The surface covered by this minibinder lies on Proteinase IV from Saccharibacter. It consists mostly of β-strands and their neighbouring loops, with hydrophobic side chains scattered among charged and polar ones. Every structure and binding outcome below was computed, and none was measured.

Target sequence: MKICFALIALLLPLLSYAQERSDLTVRPQALFTLTLPAQFSTGASWMVKTLPQTAVLVGMERQPGRDCHGAVGCPEQEVLYLKAVKRGTGKLMLVYGRPFEALPKEVTVKTITVR

Starting binder, 94 residues: ESKILKKIKKFYEKLFEALEKGPLSKEEAREFLKEEMKLMEELLEDPEVDKEELKKILEEAEKKILPFMKSGNFGFVGAFTGISVDNLIEVLNQ

This is the structural model for those sequences.
Amino acid sequence: MKICFALIALLLPLLSYAQERSDLTVRPQALFTLTLPAQFSTGASWMVKTLPQTAVLVGMERQPGRDCHGAVGCPEQEVLYLKAVKRGTGKLMLVYGRPFEALPKEVTVKTITVR
Amino acid sequence: ESKILKKIKKFYEKLFEALEKGPLSKEEAREFLKEEMKLMEELLEDPEVDKEELKKILEEAEKKILPFMKSGNFGFVGAFTGISVDNLIEVLNQ
């Protein structure tokens, strides 16, 4: 797929602009949430690798999936509760894995702007 | 020792006592979540907190929580275990 690489090169300014877009924009002192897919039965959990300077984690809660309706084996979710503490833009870096095992290599990044 | 640090110690004492009895009920987990969120907000608003003592409290709690996570007695307990103690201290120092 050599054409895909050429299109990426032509769109570099747009990709740089898009990479600066926030996943979330919130007001200072706001309590807000991130909802991430999870499966409790695996023993895995979301963990913060790096906090942005703009927000802190204040709680986590495990919930059934949105359309679970009490079904057994339904996909689950983790709700991260965060508080905006400083104006600006920062990156929340998350990993999903078992806390007692080696840190997973895959990182999930959420860009958080507080204005 | 500040009032917020005493509250955080007491919170962990209650949490570990409950976890030793088995996995938290959904209701128990929700109540611990509410308490933890209140404590974190109070902590963030206290510029006078002793960050070295806070670090010691959180590191000790982190060590104690690990066996419950490994044993599957892992209910809601995730807020402070979901964040590196060093990262929290960095944010508090800003």

Each variant was compared with the template, the best design up to that point. The starting binder was the first template, and it could not be placed reliably on the target.

## Variant 1: L33N, E41N, L44I, L88F

The binder received L33N, E41N and L44I in helix 2, and L88F in helix 4. None of the old residues had a known partner. Predicted binding was reduced. The variant's position was also uncertain, so no contact explained the loss.

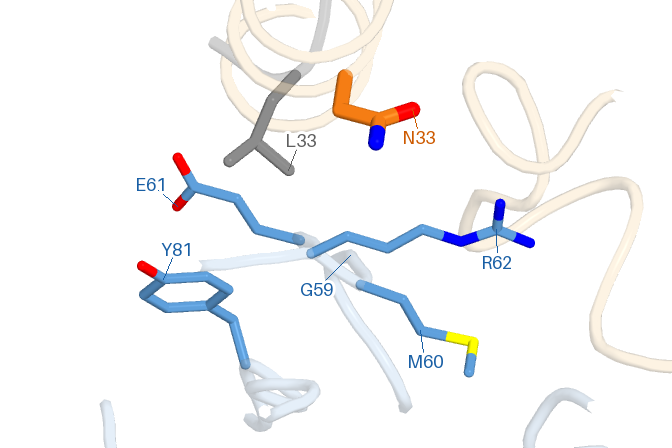
Binder replacement L33N near target G59, M60, E61 and Y81, with the old side chain gray, the new one orange and target residues blue. Only one of the repeated predictions is pictured each time, with dashes for its possible hydrogen bonds; some don't hold up in repeat predictions, and the text doesn't count them.

## Variant 2: A79G, V91I

A79G removed a methyl group from a binder loop, and V91I added one in helix 4. Neither position had established contacts. The modelled interaction got weaker, and the binder still had no settled place on the target.

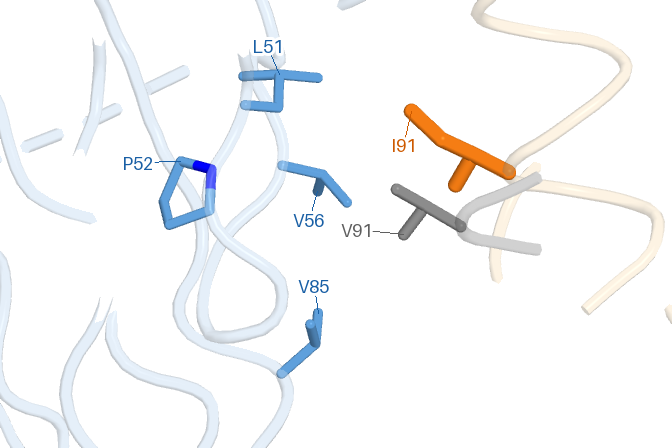
Binder V91I beside target L51, P52, V56 and V85.

## Variant 3: R30K, F76Q, A79Q, G82Q

R30K kept a positive charge in the binder's helix 2, while F76Q, A79Q and G82Q put glutamines in its strand, the following loop and helix 4. Their earlier partners were unknown. Predicted affinity fell, with no dependable complex to show why.

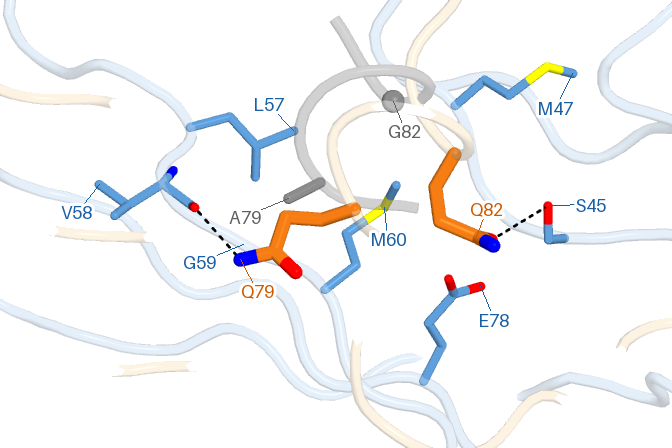
Binder G82Q and A79Q near target S45, M47, L57 and M60.

## Variant 4: E36D, K70R, G82D, L88F

E36D in helix 2 and K70R in helix 3 preserved charge, while G82D and L88F added an acid and a ring to helix 4. The old residues had no assignable contacts. This combination reduced predicted binding and left the placement unresolved.

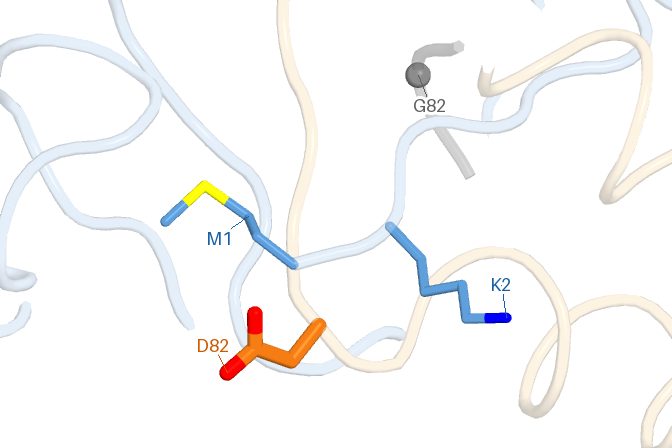
Binder G82D near target M1 and K2, with the template overlaid on the variant's pose.

## Variant 5: L44A

L44A trimmed a helix 2 leucine whose contacts were undetermined. The result was a weaker modelled interaction. Lost hydrophobic surface could have been responsible, but neither structure was certain enough to tell.

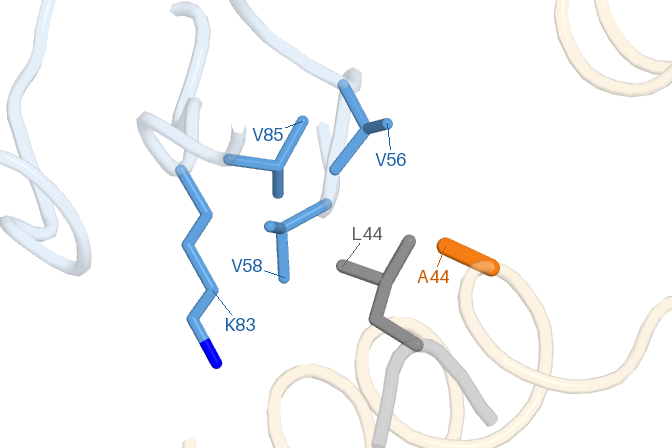
Binder L44A beside target V56, V58, K83 and V85.

## Variant 6: M69R

In helix 3, M69R exchanged a flexible hydrophobic side chain, with no known partner, for a positively charged one. Predicted affinity dropped, and the arginine's surroundings remained unclear.

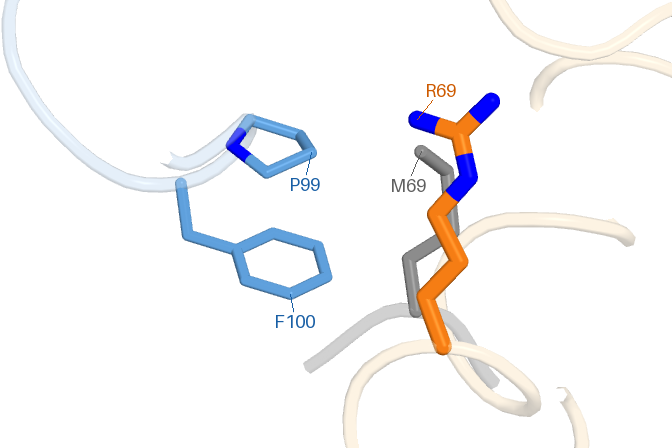
Binder M69R near target P99 and F100.

## Variant 7: L88N, Q94S

L88N made a helix 4 position polar, and Q94S shortened the binder's last residue. Neither had a defined contact beforehand. Predicted binding was reduced, again without a trustworthy arrangement of the two chains.

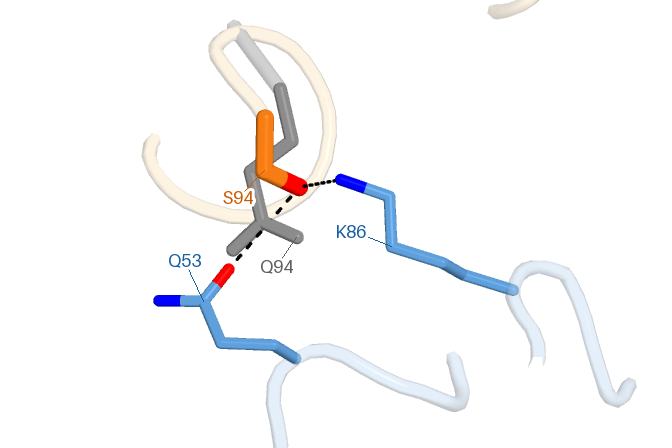
Binder Q94S near target Q53 and K86.

## Variant 8: M37F

M37F put a rigid aromatic ring in helix 2, replacing a methionine of unknown contacts. The modelled interaction weakened. The docking stayed too uncertain to suggest a cause.

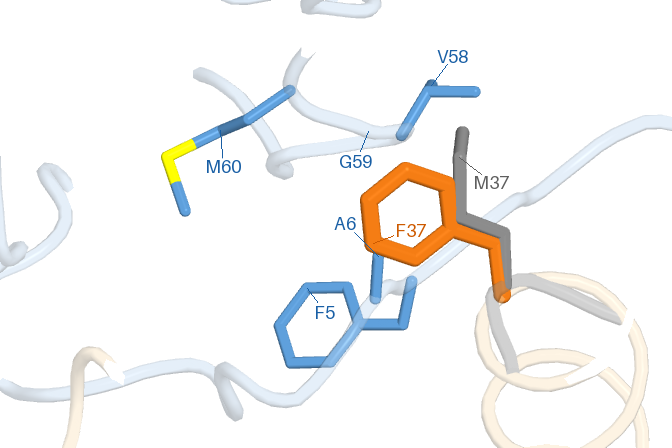
Binder M37F near target F5, A6, V58 and M60, with the template overlaid on the variant's pose.

## Variant 9: E36M, M40P, F74Q, F76L

E36M and M40P altered helix 2, while F74Q and F76L removed rings from a binder loop and the adjoining strand. None of these positions had identifiable partners. Predicted affinity fell, and no reliable complex emerged. Proline tends to disrupt helices, but its effect was not isolated here.

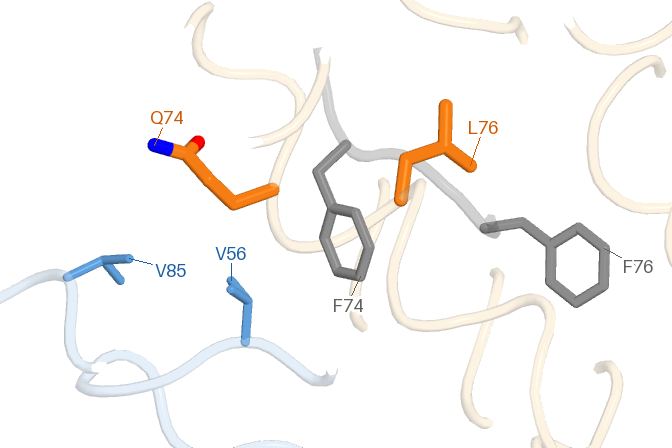
Binder F74Q and F76L with target V56 and V85, the template overlaid on the variant's pose.

## Variant 10: I83A

I83A cut a branched helix 4 side chain, with no established contacts, down to a methyl group. Predicted binding was greatly improved, and this variant became the template.

The binder now took up a well-defined position, with its A83 resting against target V48. Isoleucine had probably been too bulky to let the two surfaces meet. Because the replacement came alone, the gain could be assigned to it.

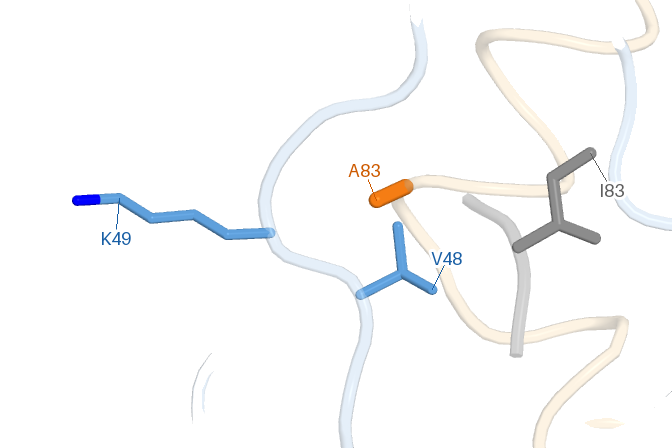
Binder I83A beside target V48 and K49, with the earlier design overlaid on the variant's pose.

## Variant 11: E41K

E41K reversed a charge in the binder's helix 2, where the glutamate had lain against target K83 and formed a salt bridge with it. Predicted affinity fell sharply, and the binder lost its defined position. The likely cause was that an attractive charge pair had become two repelling lysines.

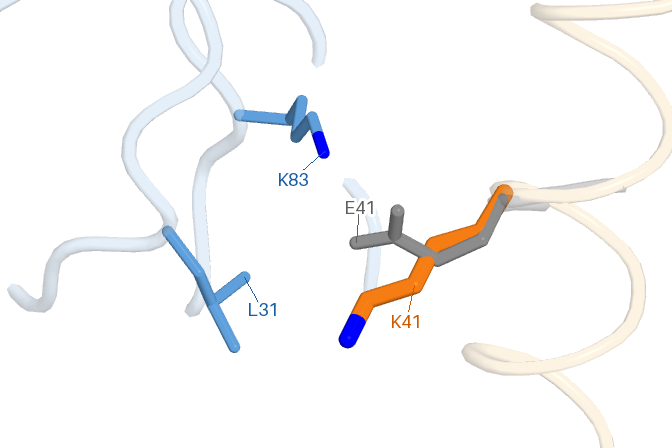
Binder E41K near target L31 and K83, with the variant overlaid on the earlier design's pose.

## Variant 12: S84E

S84E lengthened and charged a helix 4 serine that had only grazed target L51 and L57. Predicted binding was essentially unchanged, so the template stayed.

The glutamate packed against target V48, L51 and L57. Elsewhere, binder F80 met target L57 and V58, and binder M69 gained a backbone hydrogen bond to target R62. The cost of putting a charge among hydrophobic side chains may have cancelled the extra contact.

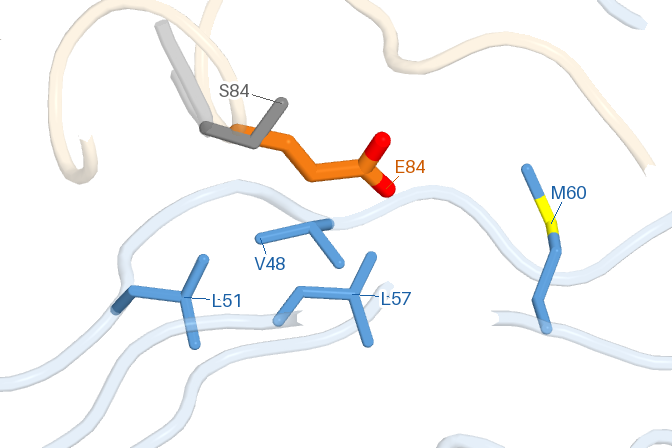
Binder S84E among target V48, L51, L57 and M60.

## Variant 13: E36K, Q94Y

E36K reversed a helix 2 charge that had brushed target V58 and G59. Q94Y replaced the terminal glutamine, which had lightly touched target Q53 and K86. The modelled interaction got weaker.

Binder K36 packed on target V58 and hydrogen-bonded to its backbone, while binder Y94 lay against target K86. However, binder L33 lost target G59 and binder A83 lost target V48. The helix 2 packing also shifted, with binder M40 taking over target V56 as L44 moved to target V85. The local gains may have disturbed the wider fit.

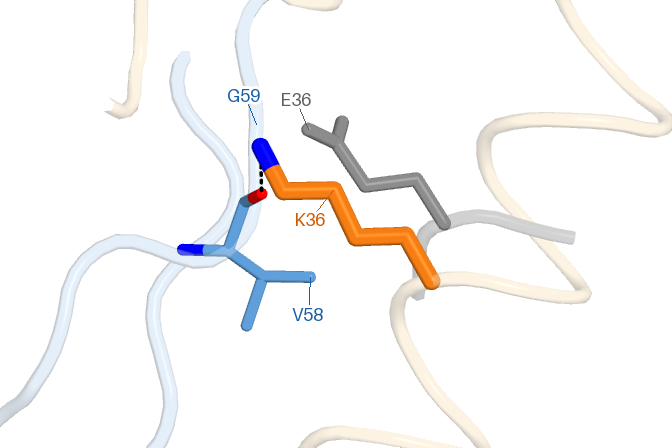
Binder E36K beside target V58 and G59.

## Variant 14: A29R, E36A, E41D, V77L

A29R, E36A and E41D fell in helix 2, and V77L in the binder's strand. A29 and V77 had lacked steady contacts, E36 had skimmed target V58 and G59, and E41 had paired with target K83. Predicted affinity rose, and all four replacements were carried forward.

Binder R29 formed a salt bridge with target E61, while binder R30 lost its own bridge to that residue. D41 kept the bridge to target K83, and A36 just reached target V58. L77 made a backbone-to-backbone hydrogen bond with target M60. Better strand pairing or a better-placed arginine may have helped, but no single replacement could be credited.

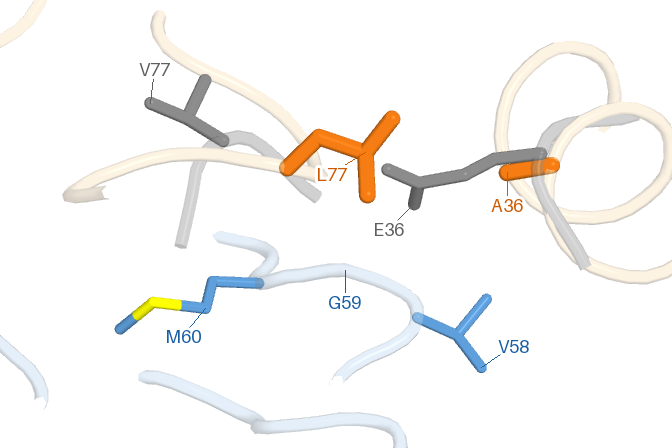
Binder V77L and E36A near target V58, G59 and M60, with the earlier design overlaid on the variant's pose.

## Variant 15: G72A, A83G

G72A added a methyl group to a loop residue that had faintly touched target R62. A83G removed the helix 4 methyl that had rested on target V48 and K49. Predicted binding improved, making this the new template.

Binder A72 packed on target F40, whereas G83 only grazed its former partners. Binder L77 now leaned on target R62, N87 hydrogen-bonded to the backbone of target L51, and Q94 bonded to target Q53, although binder M37 lost target Y81. Glycine may have let helix 4 settle closer, consistent with I83A, but the new loop contact could equally have mattered.

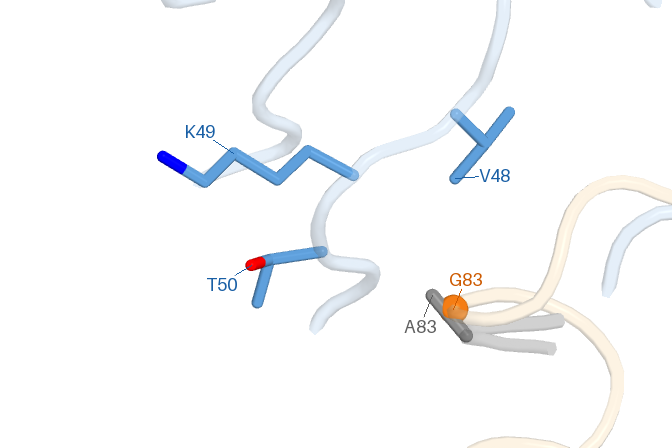
Binder A83G beside target V48, K49 and T50.

## Variant 16: R29K, F74L, G78K, S84Y

The replacements were R29K in helix 2, F74L in a loop, G78K in the strand and S84Y in helix 4. Binder R29 had bridged to target E61, and F74 had covered target R62, Q63, P64 and E76. G78 had paired with the backbone of target M60, and S84 had rested on target L57. The modelled interaction became much weaker.

Neither K29 nor L74 held a steady contact. K78 hydrogen-bonded to target S45 but brought its positive charge close to target R62, and binder M69 and S71 lost their backbone bonds to that arginine. Y84 packed on target L51 and L57 and bonded to the latter's backbone. The lost bridge, lost aromatic packing and repulsion probably outweighed the gains, though their shares could not be separated.

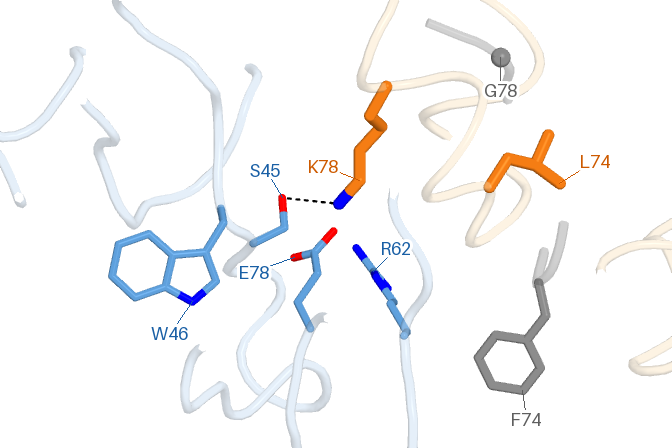
Binder G78K and F74L near target S45, W46, R62 and E78, with the template overlaid on the variant's pose.

## What the target wants

The best design was variant 15, which had a confidently modelled interface and far stronger predicted binding than the start. It carried A29R, E36A, E41D, G72A, V77L and A83G.

Final binder: ESKILKKIKKFYEKLFEALEKGPLSKEERREFLKEAMKLMDELLEDPEVDKEELKKILEEAEKKILPFMKSANFGFLGAFTGGSVDNLIEVLNQ

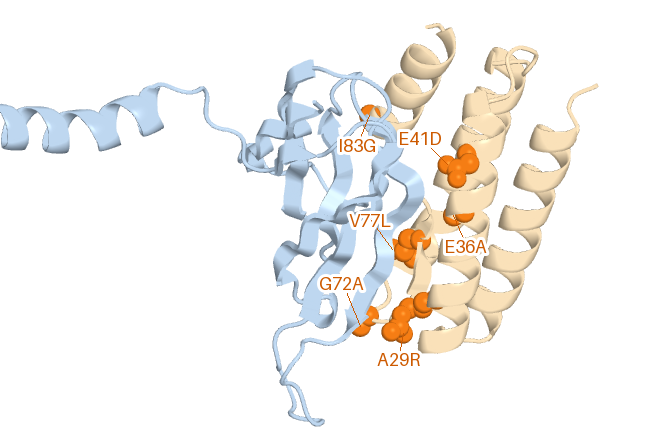
The final complex, with the target pale blue, the binder pale orange and side chains that differ from the start as orange spheres.

The predictions favor a binder strand that pairs with the target's backbone, joining binder G75 to target R62, and L77 and G78 to target M60. Nearby, they favor an aromatic residue at binder position 74 and no positive charge at 78, though these were tested only in combinations.

The clearest predicted preferences are a very small residue at binder position 83, facing target V48, and an acid at 41, facing target K83. Arginine at 29 adds a salt bridge to target E61.

Hydrophobic packing surrounds these anchors. Binder M40, L44, L88 and V91 cover the target's V56, V58 and V85 patch, while binder L66 and M69 meet target P99. Binder N87, E90 and Q94 supply hydrogen bonds around target L51 to Q53.

The predictions argue against bulk at binder position 83, lysine at 41, and enlarging side chains merely to add contacts, which did not by itself raise predicted affinity.